The surface covered by this nanobody spans a strand, the glycine-rich loop that follows it and two helical segments of its target, a ferrous iron transporter FeoA-like domain-containing protein. All complexes here are computer models, and all outcomes are predictions drawn from them, not measurements.

Target sequence: MRVFGWASPERRPPEGGPIPRGGDVLPLSSALGKVVVREIGCGPSCRARLASLGIIPGAEITVVRNSGGPLLLDVMGGRVALGRGIATKVLVELVPGG

Starting nanobody: EVQLVESGGGLVQAGGSLRLSCAASGFTVSDYFMGWYRQAPGKQRVVVASITSSGRTAYSNSVKGRFTISRDNAKNTVYLQMNSLKPEDTAVYYCAKPDDSGDVDSDDYKAYWGQGTQVTVSS

The two are predicted to dock like this:
Amino acid sequence: MRVFGWASPERRPPEGGPIPRGGDVLPLSSALGKVVVREIGCGPSCRARLASLGIIPGAEITVVRNSGGPLLLDVMGGRVALGRGIATKVLVELVPGG
Amino acid sequence: EVQLVESGGGLVQAGGSLRLSCAASGFTVSDYFMGWYRQAPGKQRVVVASITSSGRTAYSNSVKGRFTISRDNAKNTVYLQMNSLKPEDTAVYYCAKPDDSGDVDSDDYKAYWGQGTQVTVSS
Repeated sequence: MRVFGWASPERRPPEGGPIPRGGDVLPLSSALGKVVVREIGCGPSCRARLASLGIIPGAEITVVRNSGGPLLLDVMGGRVALGRGIATKVLVELVPGG
Repeated sequence: EVQLVESGGGLVQAGGSLRLSCAASGFTVSDYFMGWYRQAPGKQRVVVASITSSGRTAYSNSVKGRFTISRDNAKNTVYLQMNSLKPEDTAVYYCAKPDDSGDVDSDDYKAYWGQGTQVTVSS
């Protein structure tokens, strides 16, 4: 069954990529580099799990690796592996120059 | 129980308009990133439009400028206004809600789907 998301899944987010790039905003599952969390689109249990990892609105995150499997993130100096499914529920904004 | 009921589809001539509705129950639509998808005969289901918790919207390139996703939180309903319809828009249209799981390890995206509503655009 097709994965639900903002756009078709991407192994690596391309420049000018899928629909969610209105402005500088895209799903975390499509991001690479430094981003700021803008919205989380899941219920309280999902939000609590993300919050326990430091993934909350306003948080600065670096996506270190996004190559088609779990994302590797740097959150508050710690490394976090995050599955692509839950990453589609997190909307982020790219931080230019990093 | 989560339920999504799409309605508003039908037969329309090219250039015409339709408004689809997705009535939701068992959850609050504004808590989630909601989306409209479509599946043409013999093709994979693809995203058409999405709306975030705060109301930010995104569209596929093929519908941008012609379709508008919106929601009415009081009615717990998501809409898709479709203008300037083309024969290529002929498909079954579905609304979808992401799964609630907090599984941080899963690579799979899971969703609840409605039964769909048929849109047929004749030339």

Numbering is sequential along each chain, not by an antibody scheme. Initially, the binder's CDR1 lies over target E39 to G43, CDR2 hydrogen-bonds to target E39, and CDR3 reaches target R49 and the stretch from L82 to K89. Each round mutates the best binder so far, called the parent.

Round 1. Binder S54 hydrogen-bonds to target E39, and binder P98 grazes target G41 and K89. What follows from S54->R with P98->I?

Prediction: The pair ranks far worse, and no reliable complex emerges. Arginine may be too long for the serine's bonds, or CDR3 may need proline's rigidity.

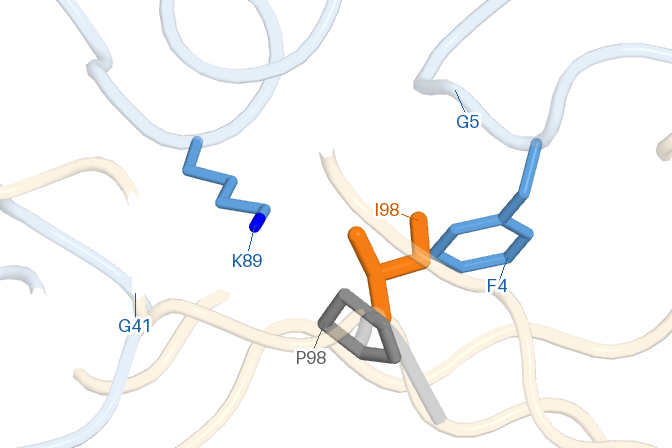
P98->I is overlaid on the parent's pose, with the old side chain gray, the new one orange and target residues, including G41 and K89, blue. Each close-up shows one of several predicted models, with close polar atoms joined by dashes; the text counts only contacts that most of the models share.

Round 2. The backbone of binder G102 hydrogen-bonds to target R49, while binder D105 skims target G83. How do G102->T and D105->Y fare?

Prediction: The effect is positive, and both mutations enter the parent. T102 rests against target S45 and R49, Y105 makes light contacts nearby, and binder D99 gains a salt bridge to target K89. Added packing may help, though neither mutation is tested alone.

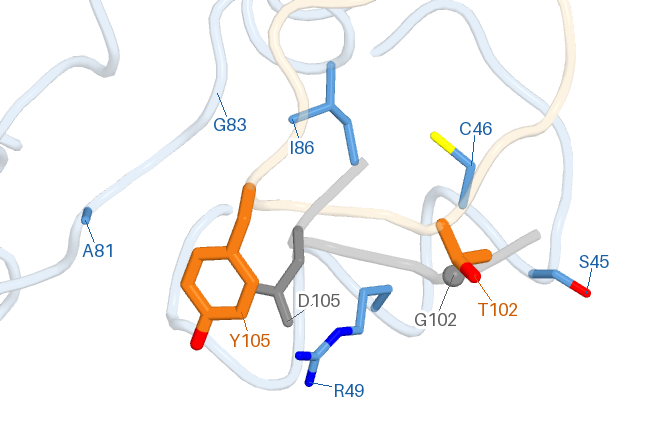
G102->T and D105->Y appear with target S45, R49, A81 and G83.

Round 3. Binder Y32 lies against target C42 and G43. What does Y32->Q do?

Prediction: It is computed to be unfavorable. Glutamine finds no lasting contact, the binder shifts, and its F33 loses packing with target E39 and I40. The flat ring probably suits the exposed backbone of this loop better than a flexible amide.

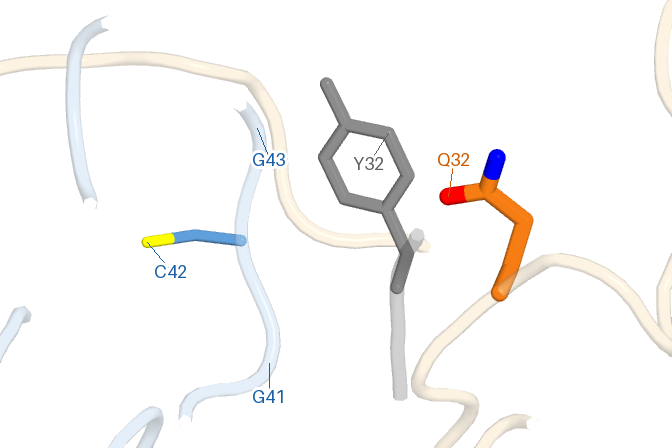
Y32->Q is shown beside target G41, C42 and G43.

Round 4. Binder R56 forms a salt bridge with target E39, and binder S101 brushes target C46, I86 and K89. Where does R56->K with S101->I rank?

Prediction: It ranks far worse, without a dependable placement. Lysine keeps the charge but may miss arginine's bonding geometry, or isoleucine may crowd CDR3.

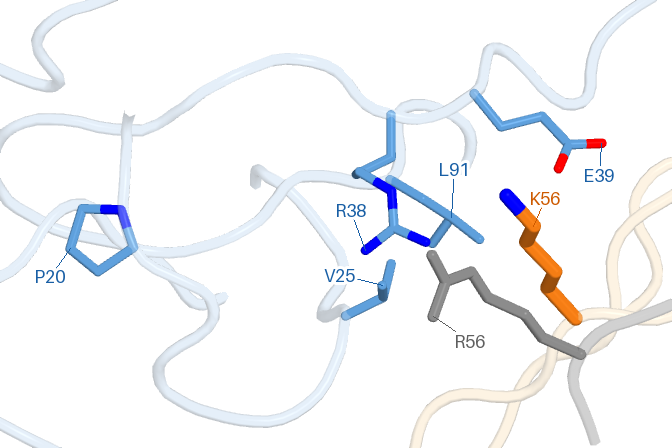
R56->K is shown near target V25, R38 and E39.

Round 5. Binder S54 makes backbone and side-chain hydrogen bonds to target E39, while binder Y105 lightly meets target R49, P70, A81 and G83. What comes of S54->H and Y105->Q?

Prediction: The variant is inferior by the score. H54 keeps a bond to E39 but loses the backbone one, and Q105 packs and bonds with target A81. The binder shifts and its Y32 leaves target C42 and G43, which may outweigh the gains.

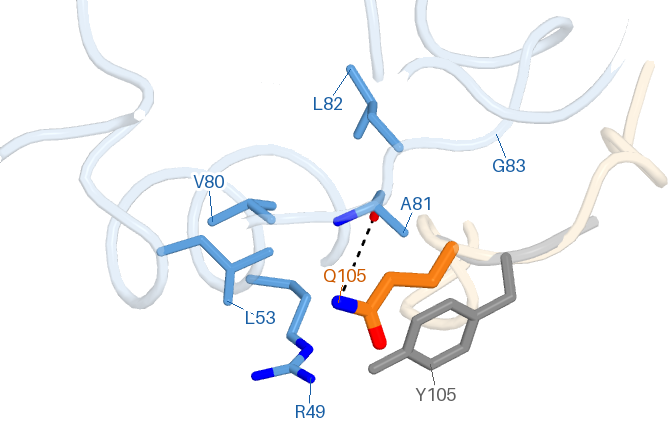
Y105->Q appears with target R49, A81 and G83.

Round 6. Binder Y59 has no persistent target contact, and binder A111 just reaches target A7. What is the effect of Y59->V with A111->L?

Prediction: The pair is computed to be favorable and is carried forward. V59 grazes target P18, and L111 holds no contact. Binder D31 gains contacts with target G43, P44 and R47, while binder D99 loses its salt bridge. The mutated residues' own contacts do not explain the improvement.

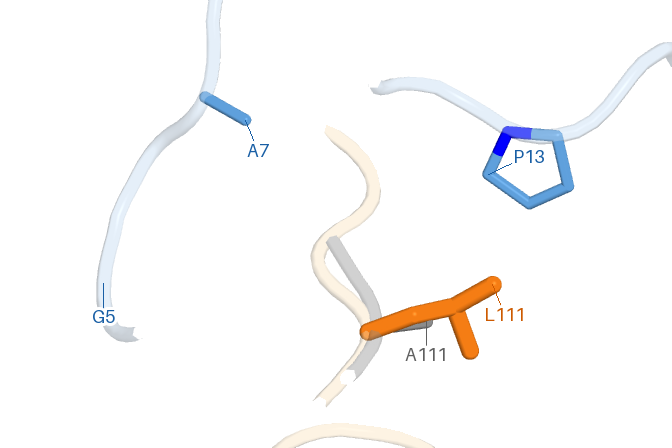
A111->L is drawn with target G5, A7 and P13.

Round 7. Binder S53 hydrogen-bonds through its backbone to target E39. How does S53->N compare?

Prediction: It ranks better and becomes the parent. N53 retains that bond and adds one to the backbone of target I40. The longer amide side chain probably reaches a partner that serine cannot.

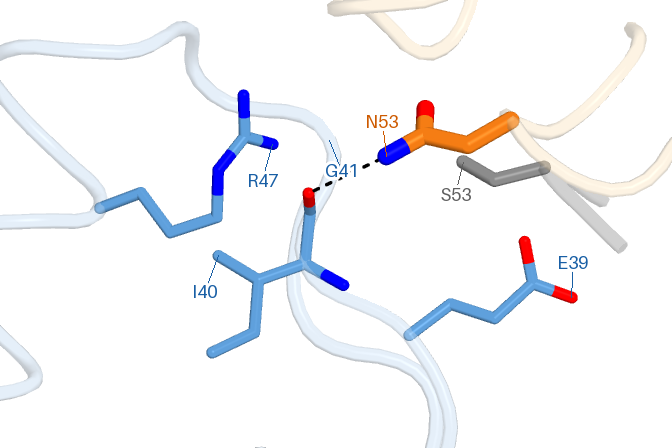
S53->N is shown beside target E39, I40 and G41.

Round 8. Binder Y32 covers target C42 to P44, and binder D100 hydrogen-bonds to target S45 and C46. What happens with Y32->Q and D100->V?

Prediction: The effect is strongly negative, with no trustworthy pose. Y32->Q is already unfavorable alone. Aspartate also appears to cap the start of a target helix by accepting backbone hydrogen bonds, which valine's side chain cannot do.

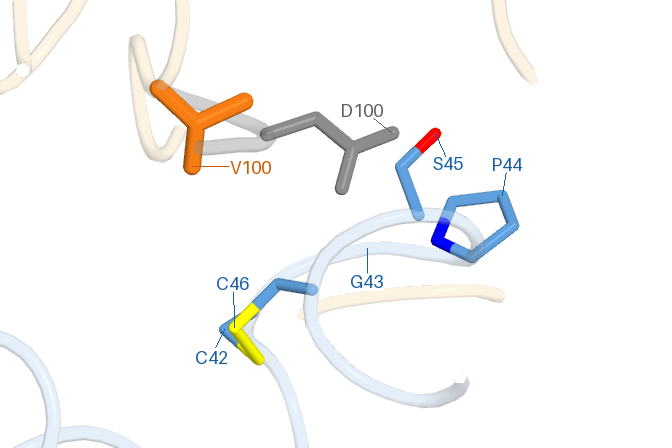
D100->V is overlaid on the parent's pose near target P44, S45 and C46.

Round 9. Binder N53 bonds to target E39 and I40, while binder D99 skims target C42. How do N53->H and D99->I fare?

Prediction: They rank worse, and the pose moves. I99 still only skims C42, while H53 keeps the E39 bond but loses the one to I40. That loss is a plausible cause, given round 7.

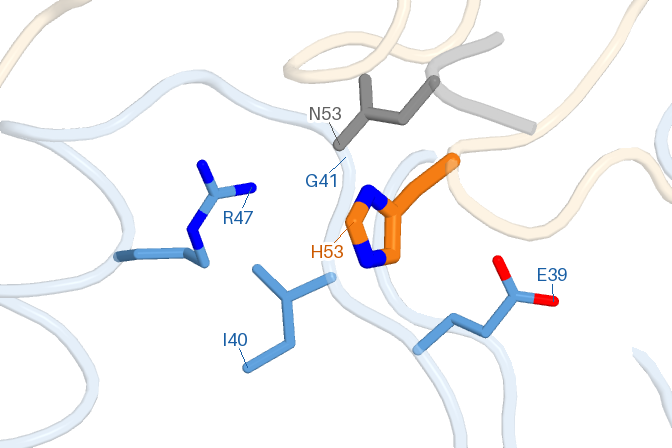
N53->H appears with target E39, I40 and G41.

Round 10. Binder V104 nestles among target R49, L50, L82 and I86, with a backbone bond to G83. What does V104->F bring?

Prediction: It is computed to be unfavorable. F104 keeps these contacts and adds target L53, but the binder shifts and its T102 comes off target R49. The ring may be too bulky to fit without displacing its neighbors.

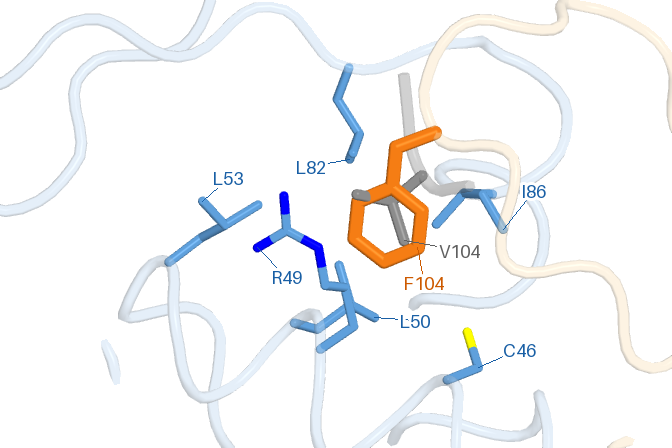
V104->F is shown among target L50, L53, L82 and I86.

Round 11. Binder F33 packs against target E39, I40, G41, K89 and L91. What results from F33->D?

Prediction: The variant is far inferior by the score. In a shifted pose, D33 holds target G41 and forms a salt bridge with target R21, but the other packing disappears, and binder N53 and S54 lose their backbone bonds to E39. A small charged group apparently cannot replace the ring's broad nonpolar surface.

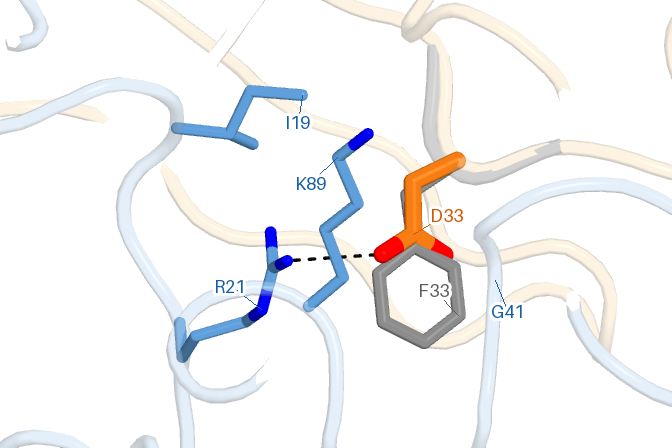
F33->D appears near target R21, G41 and K89, with the parent laid onto the new pose.

Round 12. Binder Y32 rests on target C42 to P44, while binder D107 meets target P70 and bonds to the backbone of R84. What follows from Y32->S with D107->I?

Prediction: The pair ranks far worse and cannot be placed with confidence. Removing both an aromatic contact and a polar one probably loosens separate parts of the interface.

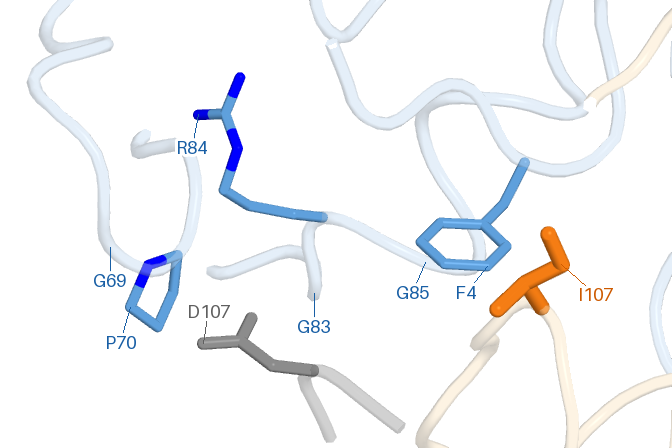
D107->I is overlaid on the parent's pose beside target P70, R84 and G85.

Round 13. Binder A58 and S101 make glancing contact with target W6 and C46, respectively. How do A58->L and S101->F compare with the parent?

Prediction: Their effect is negative. L58 packs against target P18 and I19, and F101 only brushes target S45 and C46. Binder T102 and V104 lose packing with target R49 and L50, respectively, suggesting that the added bulk unsettles CDR3.

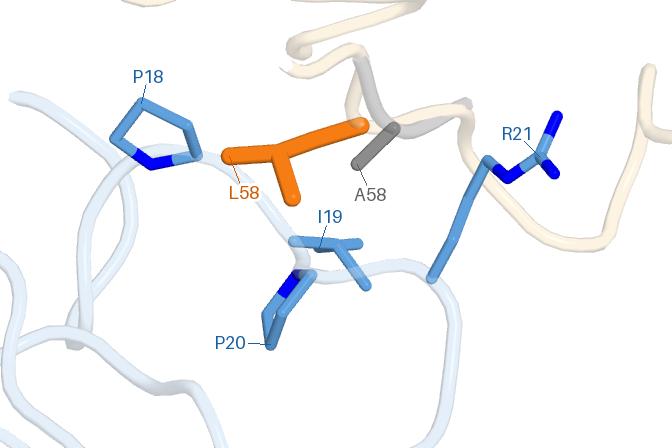
A58->L appears near target P18 and I19, with the parent laid onto the new pose.

Round 14. Binder V104 occupies the patch formed by target R49, L50, L82 and I86. What about V104->W?

Prediction: It is inferior by the score. Tryptophan adds contact with target L53 and a bond to the backbone of A81. However, the pose shifts, binder T102 loses its packing, and binder D107 loses its bond to target R84. As with phenylalanine, size seems to cost more than it gains.

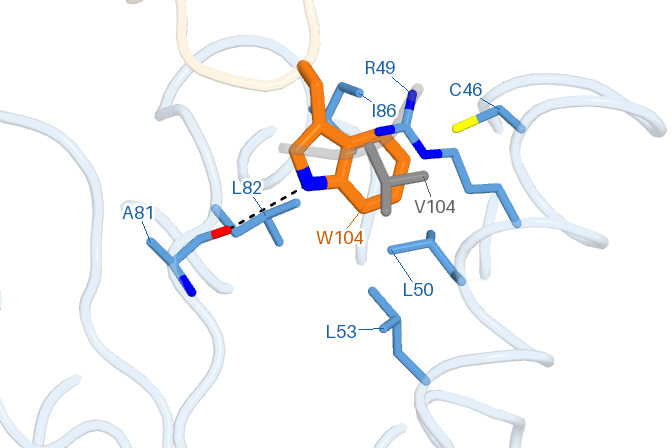
V104->W is shown among target R49, L53, A81 and L82.

Round 15. Binder Y32 lies on target C42 to P44, while binder Y105 now bonds to target R49 and packs against A81. Where does Y32->S with Y105->E rank?

Prediction: It ranks far worse, leaving no credible pose. Glutamate could in principle pair with R49, but the loss of aromatic packing at one or both positions probably dominates.

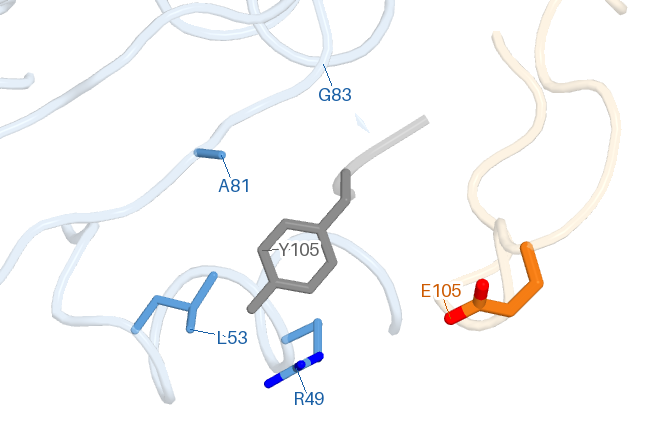
Y105->E is overlaid on the parent's pose near target R49 and A81.

Round 16. Binder D103 grazes target I86, and binder D107 engages target P70 and R84. What do D103->T and D107->A do?

Prediction: They are computed to be unfavorable. T103 still grazes I86, while A107 has only a backbone bond to target G85. The binder shifts and its V104 loses I86, so D107 may help hold this loop in place.

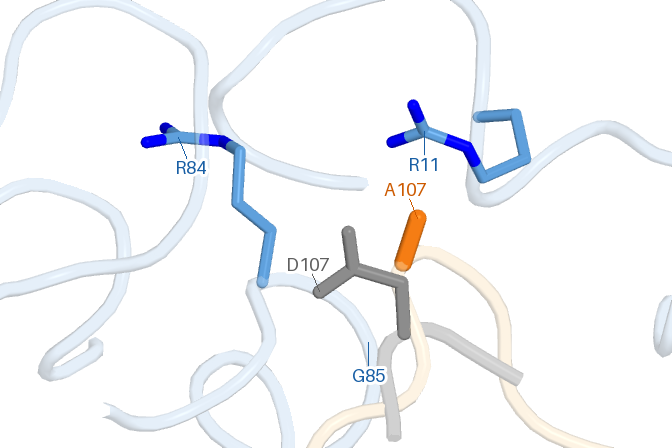
D107->A appears near target R84 and G85, with the parent laid onto the new pose.

Round 17. Binder Y32 covers target C42 to P44, and binder S101 just reaches target C46. What is the effect of Y32->R with S101->R?

Prediction: The effect is negative. The binder adopts a different pose in which neither arginine keeps a stable contact. Losing the ring is a likely contributor, and extra positive charge may be unwelcome near target R47 and R49.

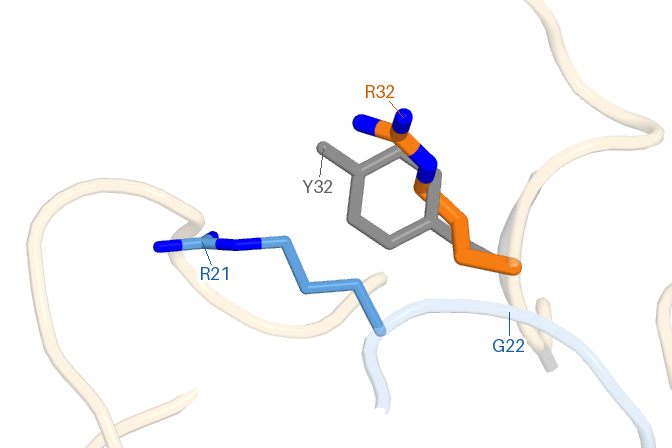
Y32->R appears with target R21 and G22, with the parent laid onto the new pose.

The best design is the parent established in round 7, carrying S53->N, Y59->V, G102->T, D105->Y and A111->L. It ranks far better than the start, and its modeled interface is moderately confident.

Final nanobody: EVQLVESGGGLVQAGGSLRLSCAASGFTVSDYFMGWYRQAPGKQRVVVASITNSGRTAVSNSVKGRFTISRDNAKNTVYLQMNSLKPEDTAVYYCAKPDDSTDVYSDDYKLYWGQGTQVTVSS

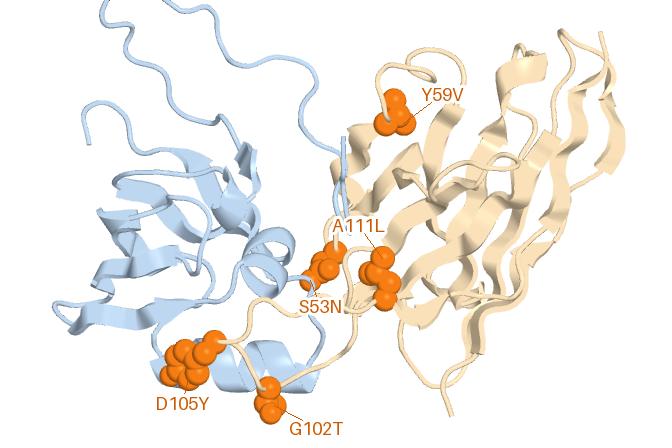
The final complex shows the target in pale blue and the binder in pale orange, with side chains that differ from the start as orange spheres.

Against this target, the predictions favor aromatic rings at binder positions 32 and 33, covering the target's G41 to P44 loop and the adjoining strands. In CDR2, they favor polar partners for target E39, supplied by binder T52, S54 and R56, with an asparagine at 53 to reach the backbone of target I40.

In CDR3, they favor a compact hydrophobic residue at 104. The best design also has aspartates at 100 and 107 that bond to target backbone, and T102 and Y105 against target R49, although the evidence for these positions, as for 54 and 56, comes from paired mutations. Binder V59 and L111 help as a pair for no clear structural reason. The predictions argue against removing the CDR1 rings, putting a large aromatic at 104, or trading backbone-binding polar groups for nonpolar ones, even when the replacement makes new contacts of its own.